Student: The target is a deacetylase sirtuin-type domain-containing protein from Syntrophorhabdaceae.

Target sequence: MADNATDRTNIEHSETAQRYDRLRKSIPFIRKPNVLLLTCGISGTFPNEVPLILQMVKEFDAFNEGNDPWNEHDFGAFDFRGEMIFWKIDDHKGHEGYELVLTVMLASEY

Starting nanobody: QVQLQESGGGLVQAGGSLRLSCATSTHSFSIIAMAWFRQAPGKEREFVAVLFWPGGLTDYANSVKNRFTISRDNAKNTVYLQMNSLKPEDTAVYYCAAGEFVISIDDSELYNNWGQGTQVTVSS

Backbone model:
């Protein structure tokens, strides 16, 4: 077996991926300077299922080279009752008092 | 719009206990967090405790951990703050708040519904 295949599997959590995973795994208890944002599409389409959607974001682990080519764990997508849900983390670098913003949205809102 | 009403404040000696209540005017499926904040004179509102409404998960400020307990009564649409081992430093107006869409649990500016407050005074 080629050592290069093993090296690819050792594309490990960067400091960015670890930092973003800590944020996502803290759902629902995200604290300053980070924030959780739910779009109107989520709250309007699934008003009774927000906790379940948030739990699916928290537990998301389906990263691969196609959807996470930089291994930063900053985006994911999953199906929920026929709707594609996106989540993403943006680093605002302290602008407006926020560092990381975790957004949960419908794919149609992207 | 959800209306929030706090009750249960008062005067208590250090080491004592109080239970605060926050009644909601109606259920709202858009509320994902209920929290208690407090404000002493001349200070900013500070986070005390949060309950994630649908799952009942809770978290606390370090200054009150193991002394305060947030809980809910599903039948009454009411959130409680049980405050034990009270200290003079706990003296403040206590506010109930609800968060709907944008949340940092300890950022008061992101809660979009607030009660009027109830005074808690802890004498030494």
């Amino acid at each position: 077996m080629a050592d290069n295949a093993t090296d690819r599997t050792n594309i490990e959590h960067s400091e960015t991926a670890q930092r973003y995973d800590r944020l996502r795994k803290s759902i629902p208890f995200i604290r300053k300077p980070n924030v959780l944002l739910l779009t109107c599409g989520i709250s309007g389409t699934f008003p009774n299922e927000v906790p379940l959607i948030l739990q699916m974001v928290k537990e998301f682990d389906a990263f691969n080279e196609g959807n996470d080519p930089w291994n930063e764990h900053d985006f994911g997508a999953f199906d929920f009752r026929g709707e594609m849900i996106f989540w993403k983390i943006d680093d605002h670098k302290g602008h407006e008092g926020y560092e990381l913003v975790l957004t949960v949205m419908l794919a149609s809102e992207y | 719009q959800v209306q929030l009403q706090e009750s249960g404040g008062g005067l208590v000696q250090a080491g004592g206990s109080l239970r605060l209540s926050c009644a909601t005017s109606t259920h709202s499926f858009s509320i994902i967090a209920m929290a208690w904040f407090r404000q002493a004179p001349g200070k900013e509102r500070e986070f005390v405790a949060v309950l994630f409404w649908p799952g009942g998960l809770t978290d606390y400020a370090n200054s009150v951990k193991n002394r305060f307990t947030i809980s809910r009564d599903n039948a009454k649409n009411t959130v409680y703050l049980q405050m034990n081992s009270l200290k003079p430093e706990d003296t403040a107006v206590y506010y109930c708040a609800a968060g709907e869409f944008v949340i940092s649990i300890d950022d008061s500016e992101l809660y979009n519904n607030w009660g009027q407050g109830t005074q808690v005074t802890v004498s030494s």

Tutor: Every structure and outcome here comes from prediction rather than measurement.

Student: Is F52L+F101Y+D106V better, worse, or the same as our starting template?

Tutor: Predicted to be far worse. In the template, Phe52 rests on target Pro28, Phe29 and Leu54, Phe101 meets target Leu38 and Ser43, and Asp106 meets target Arg31 and Lys32. The candidate has no reliable placement, and no single change can be blamed.

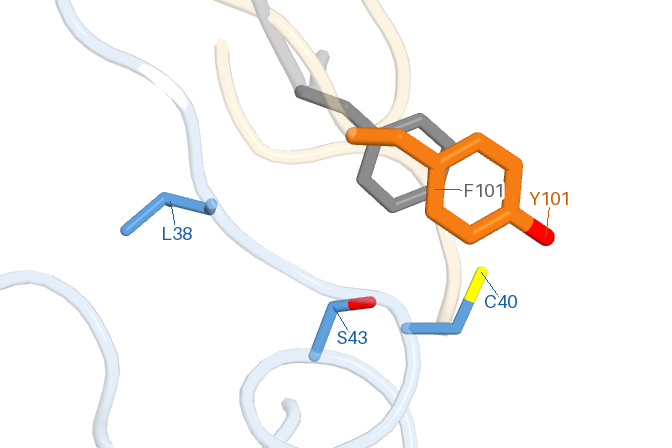
F101Y near target Leu38, Cys40 and Ser43, with the old side chain gray, the new orange and target residues blue. Throughout, dashed lines are the polar contacts of just the one model drawn; the text goes by what most predictions agree on, which may be fewer bonds.

Student: Can D59V+I105V+L110F out-bind the template?

Tutor: No, it is predicted to fall far short, with no dependable pose. Binder Asp59 forms a salt bridge with target Arg31, Ile105 lies against target Phe29 and Arg31, and Leu110 against target Val35 and Tyr98. Valine cannot keep that bridge, which may contribute.

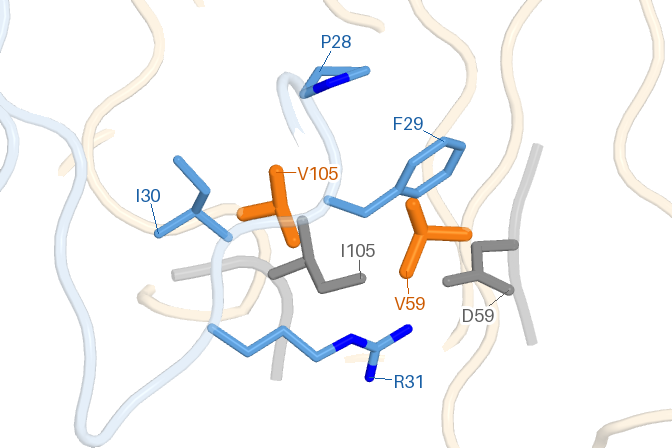
I105V and D59V near target Phe29, Ile30 and Arg31.

Student: Would F29S+F101L+S108P bind weaker or stronger?

Tutor: Stronger, the prediction says, so it becomes the template. Binder Leu101 keeps the backbone hydrogen bond to target Leu38 and trades contact with target Ser43 for Leu38 and Cys40, plausibly a better hydrophobic match. Binder position 29 still only grazes the target and 108 has no lasting contact, though either could contribute.

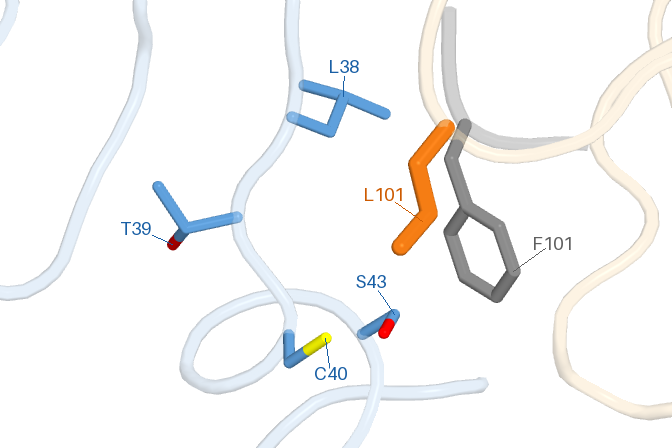
F101L near target Leu38, Cys40 and Ser43.

Student: Characterise the effect of I103F+S104E+L110D.

Tutor: Unfavourable: predicted binding suffers greatly, and placement is uncertain. Binder Ile103 and Ser104 hydrogen-bond to the target backbone at Leu36 and Asn34, while Leu110 touches target Val35 and Tyr98. Added bulk and charge may suit this largely hydrophobic stretch poorly.

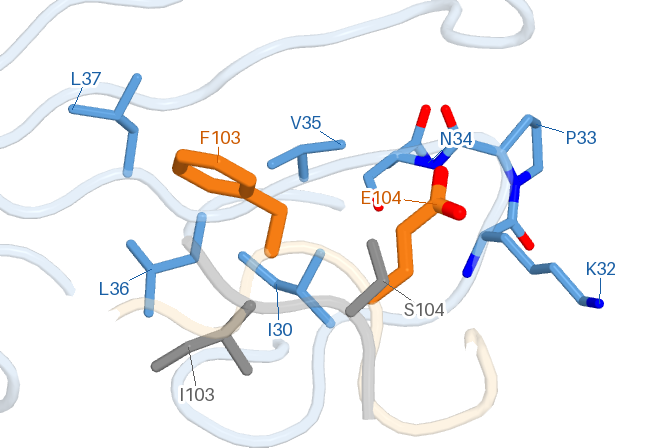
I103F and S104E laid onto the template's pose, near target Asn34, Val35 and Leu36.

Student: Is I105G better, worse, or the same?

Tutor: Far worse in the prediction, with no convincing pose. Binder Ile105 packs against target Phe29 and Arg31 and pairs with the backbone of target Ile30. Glycine removes the packing side chain and probably loosens the loop.

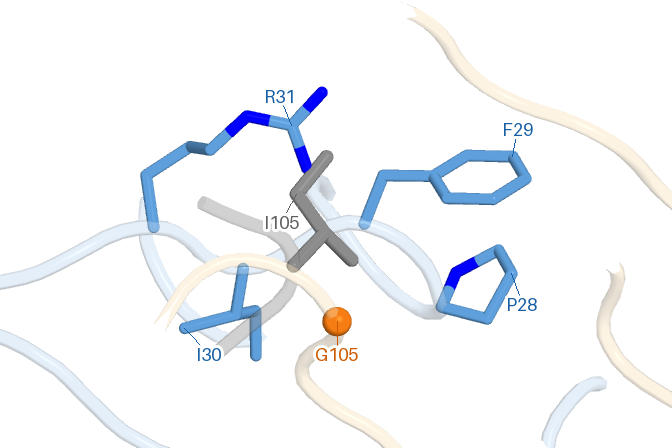
I105G near target Phe29, Ile30 and Arg31.

Student: Can L57I+L101Y out-bind the template?

Tutor: No, its modelled binding falls far short. Binder position 57 keeps target Phe29 but loses Pro28. Tyr101 retains the backbone bond, but its side chain leaves target Leu38 and Cys40 for Ser43, like the original phenylalanine. Aromatic rings may fit poorly there, although neither change is isolated.

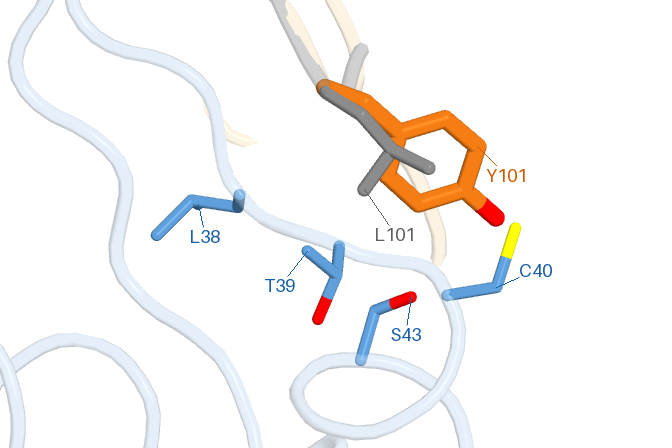
L101Y near target Leu38, Cys40 and Ser43.

Student: Would D107V bind weaker or stronger?

Tutor: Much weaker is the expectation, and the candidate cannot be placed reliably. Binder Asp107 lies against target Lys32. Short, branched valine perhaps gives up a favourable charge near that lysine and offers little in return.

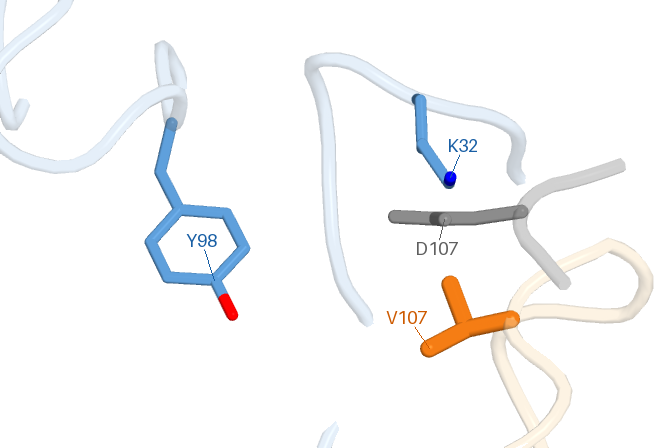
D107V near target Lys32 and Tyr98.

Student: Characterise the effect of F52I.

Tutor: Unfavourable: predicted binding suffers. In this template Phe52 touches target Pro28, while isoleucine touches both Pro28 and Phe29. The contacts do not explain the decline.

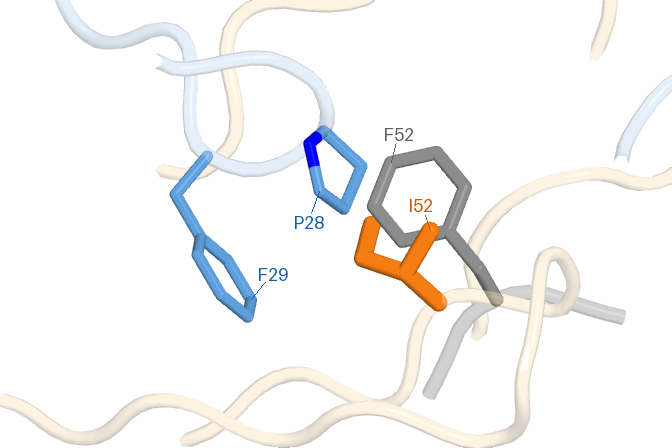
F52I near target Pro28 and Phe29.

Student: Is V102I+D107W better, worse, or the same?

Tutor: Better, as computed, and both changes enter the template. Binder Trp107 keeps target Lys32 and also reaches Pro33, Val35, Gly97 and Tyr98, so its broad ring may cover surface that aspartate or valine cannot. Position 102 still only brushes the target. Elsewhere, binder Ser104 gains a hydrogen bond to target Arg31's backbone, and Asp106 stops packing against target Lys32.

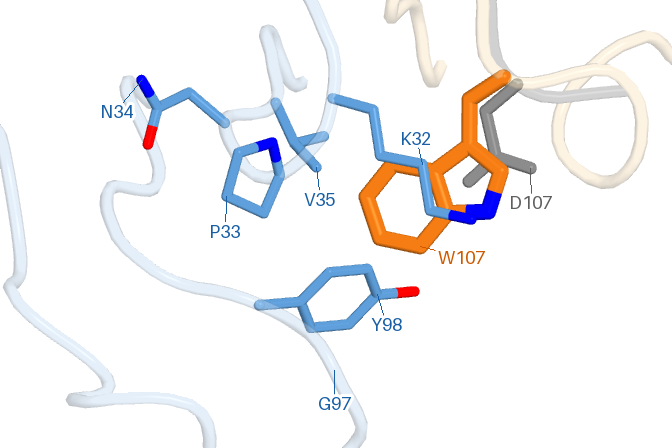
D107W near target Lys32, Pro33, Val35 and Tyr98.

Student: Can I102V out-bind the template?

Tutor: No, the prediction is a tie, so Ile102 stays. Either residue merely skims target Val35, Leu36 and Leu37. This reversal points to Trp107 as the source of the previous gain.

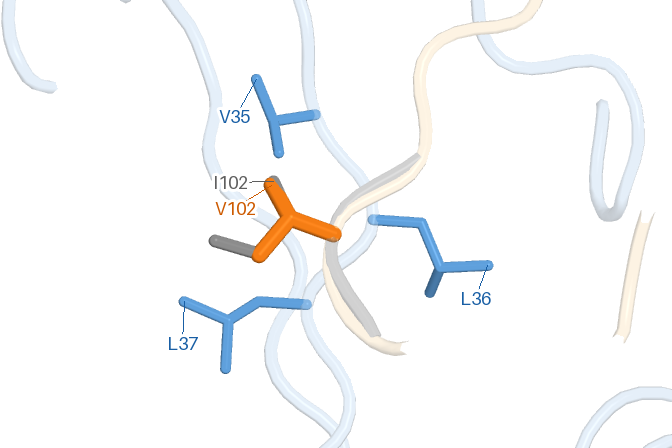
I102V near target Val35, Leu36 and Leu37.

Student: Would I103S bind weaker or stronger?

Tutor: Much weaker, by prediction, with no trustworthy pose. Binder Ile103 pairs backbone to backbone with target Leu36, in a strand. Serine could make that bond too, but branched, hydrophobic isoleucine probably supports the extended shape better.

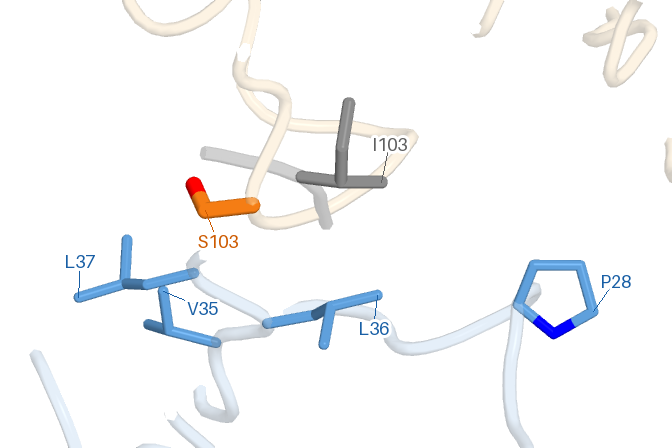
I103S near target Val35, Leu36 and Leu37.

Student: Characterise the effect of D59A.

Tutor: Unfavourable: computed binding suffers badly, and no clear pose emerges. Binder Asp59 touches target Phe29 and bridges to Arg31. Alanine removes the carboxylate, suggesting that the charge pair matters.

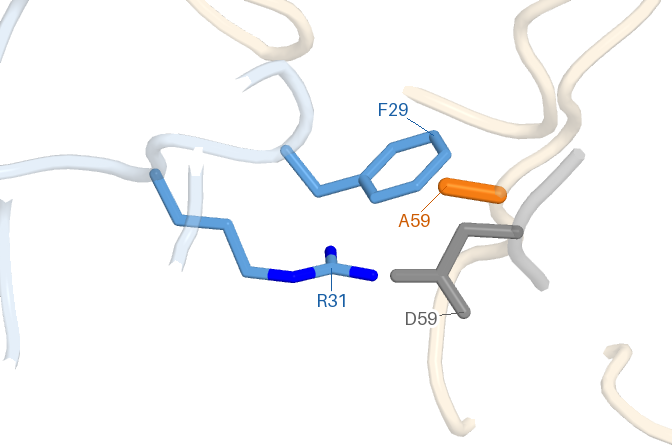
D59A near target Phe29 and Arg31.

Student: Is A33P better, worse, or the same?

Tutor: Predicted to be better, making it the template. Neither residue at binder position 33 holds a target contact, so proline may act by shaping the CDR1 loop. Binder Ile31 gains packing against target Val50, and Ile103 against target Leu36, while binder Ile32 loses target Leu38 and Leu110 loses target Val35.

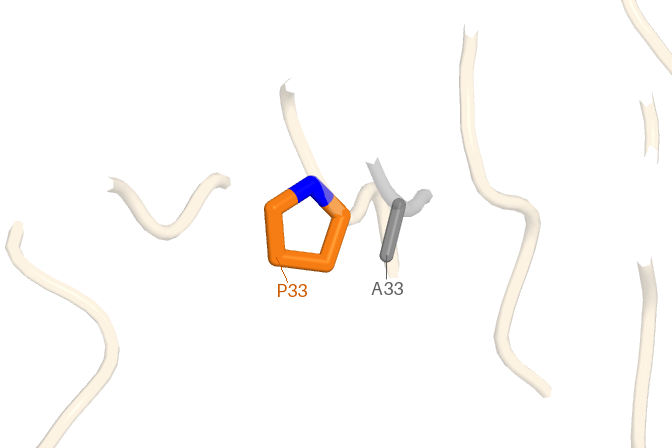
A33P, with no target residue close enough to draw.

Student: Can I102L out-bind the template?

Tutor: No, it ties in the prediction and is set aside. Binder Ile102 now rests on target Val35, and leucine adds Leu37. An extra contact need not bring a gain.

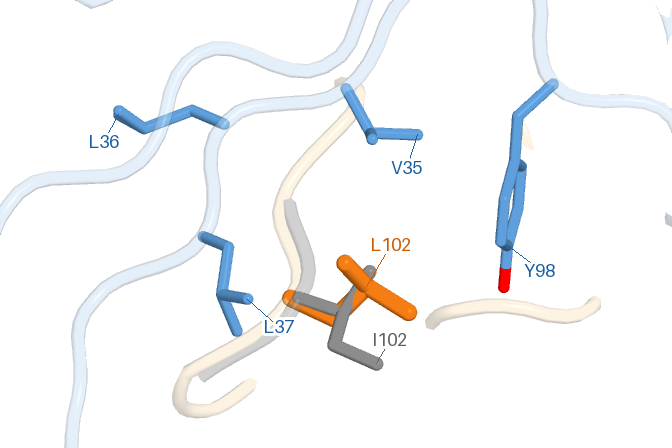
I102L near target Val35 and Leu37.

Student: Would G55P bind weaker or stronger?

Tutor: Probably neither; predicted binding is roughly equal, so Gly55 stays. Neither residue steadily touches the target, and the CDR2 loop apparently tolerates proline here without benefit.

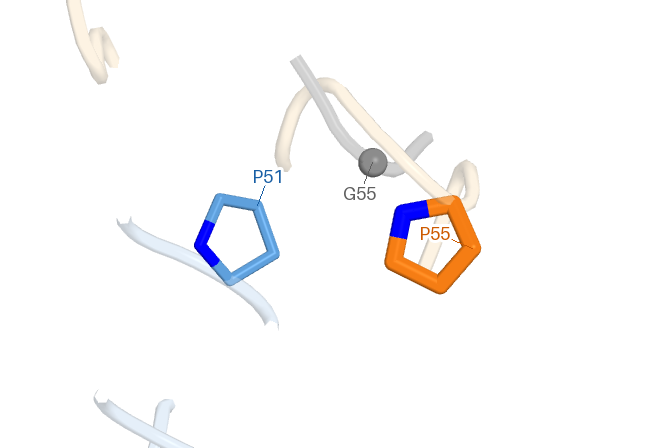
G55P near target Pro51.

Student: Characterise the effect of D59I.

Tutor: Unfavourable: modelled binding drops sharply, leaving the pose unresolved. Isoleucine might cover target Phe29 but cannot replace the salt bridge to Arg31. Together with alanine's result, this suggests the position needs charge more than bulk.

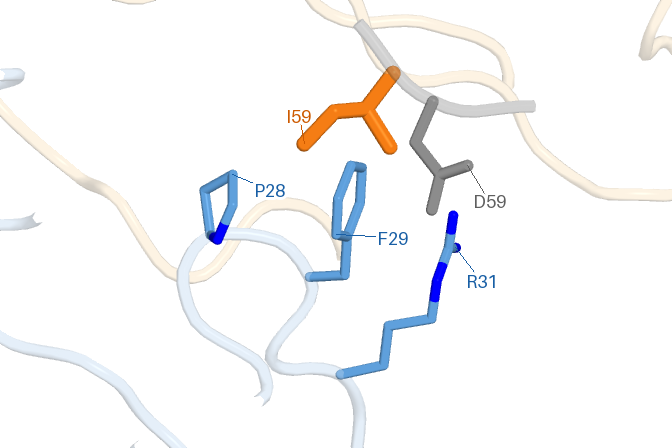
D59I near target Phe29 and Arg31.

Student: Is F52L alone better, worse, or the same?

Tutor: Far worse, as predicted, with no credible placement. Binder Phe52 now lies against target Pro28 and Phe29. Since isoleucine also does worse, a flat aromatic face probably suits those rings better than an aliphatic chain.

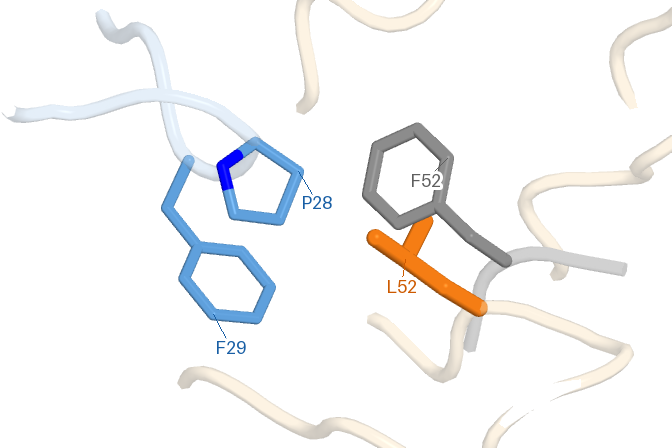
F52L near target Pro28 and Phe29.

Student: Can S30N out-bind the template?

Tutor: No, a tie is predicted, and Ser30 stays. Binder Ser30 touches target Pro47, whereas asparagine only grazes target Ser43, so the proline contact seems dispensable.

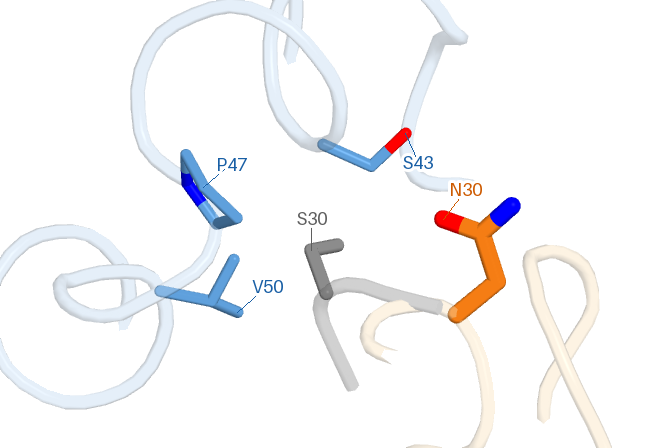
S30N near target Ser43 and Pro47.

Student: Which candidate is best overall?

Tutor: The one carrying F29S+A33P+F101L+V102I+D107W+S108P. It is predicted to bind far better than the start, with a confidently modelled interface.

Its sequence: QVQLQESGGGLVQAGGSLRLSCATSTHSSSIIPMAWFRQAPGKEREFVAVLFWPGGLTDYANSVKNRFTISRDNAKNTVYLQMNSLKPEDTAVYYCAAGELIISIDWPELYNNWGQGTQVTVSS

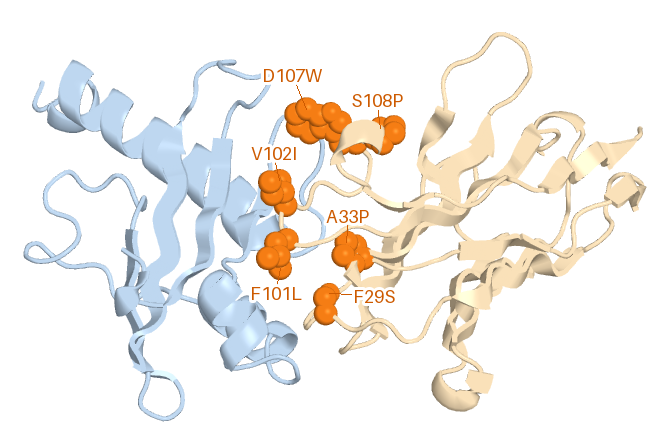
The whole final complex, with the target pale blue, the binder pale orange and side chains that differ from the start as orange spheres.

Student: What does this target want from a binder?

Tutor: The predictions favour a CDR3 loop that pairs with the target's backbone, binder Leu101 with target Leu38 and Ile103 with target Leu36. They favour hydrophobic isoleucine at binder positions 103 and 105, and a broad tryptophan at 107 spanning target Lys32, Pro33, Val35 and Tyr98. Leucine looks preferable to an aromatic at 101, though that change never appears alone.

Around target Pro28, Phe29 and Arg31, they favour an aromatic ring at binder position 52 and a negative charge at 59. Proline at binder position 33 seems to help indirectly, while binder positions 30, 55 and 102 tolerate the alternatives tried. The changes they disfavour are removing the charge at 59, making 52 aliphatic, shrinking 103 or 105, and placing valine at 107.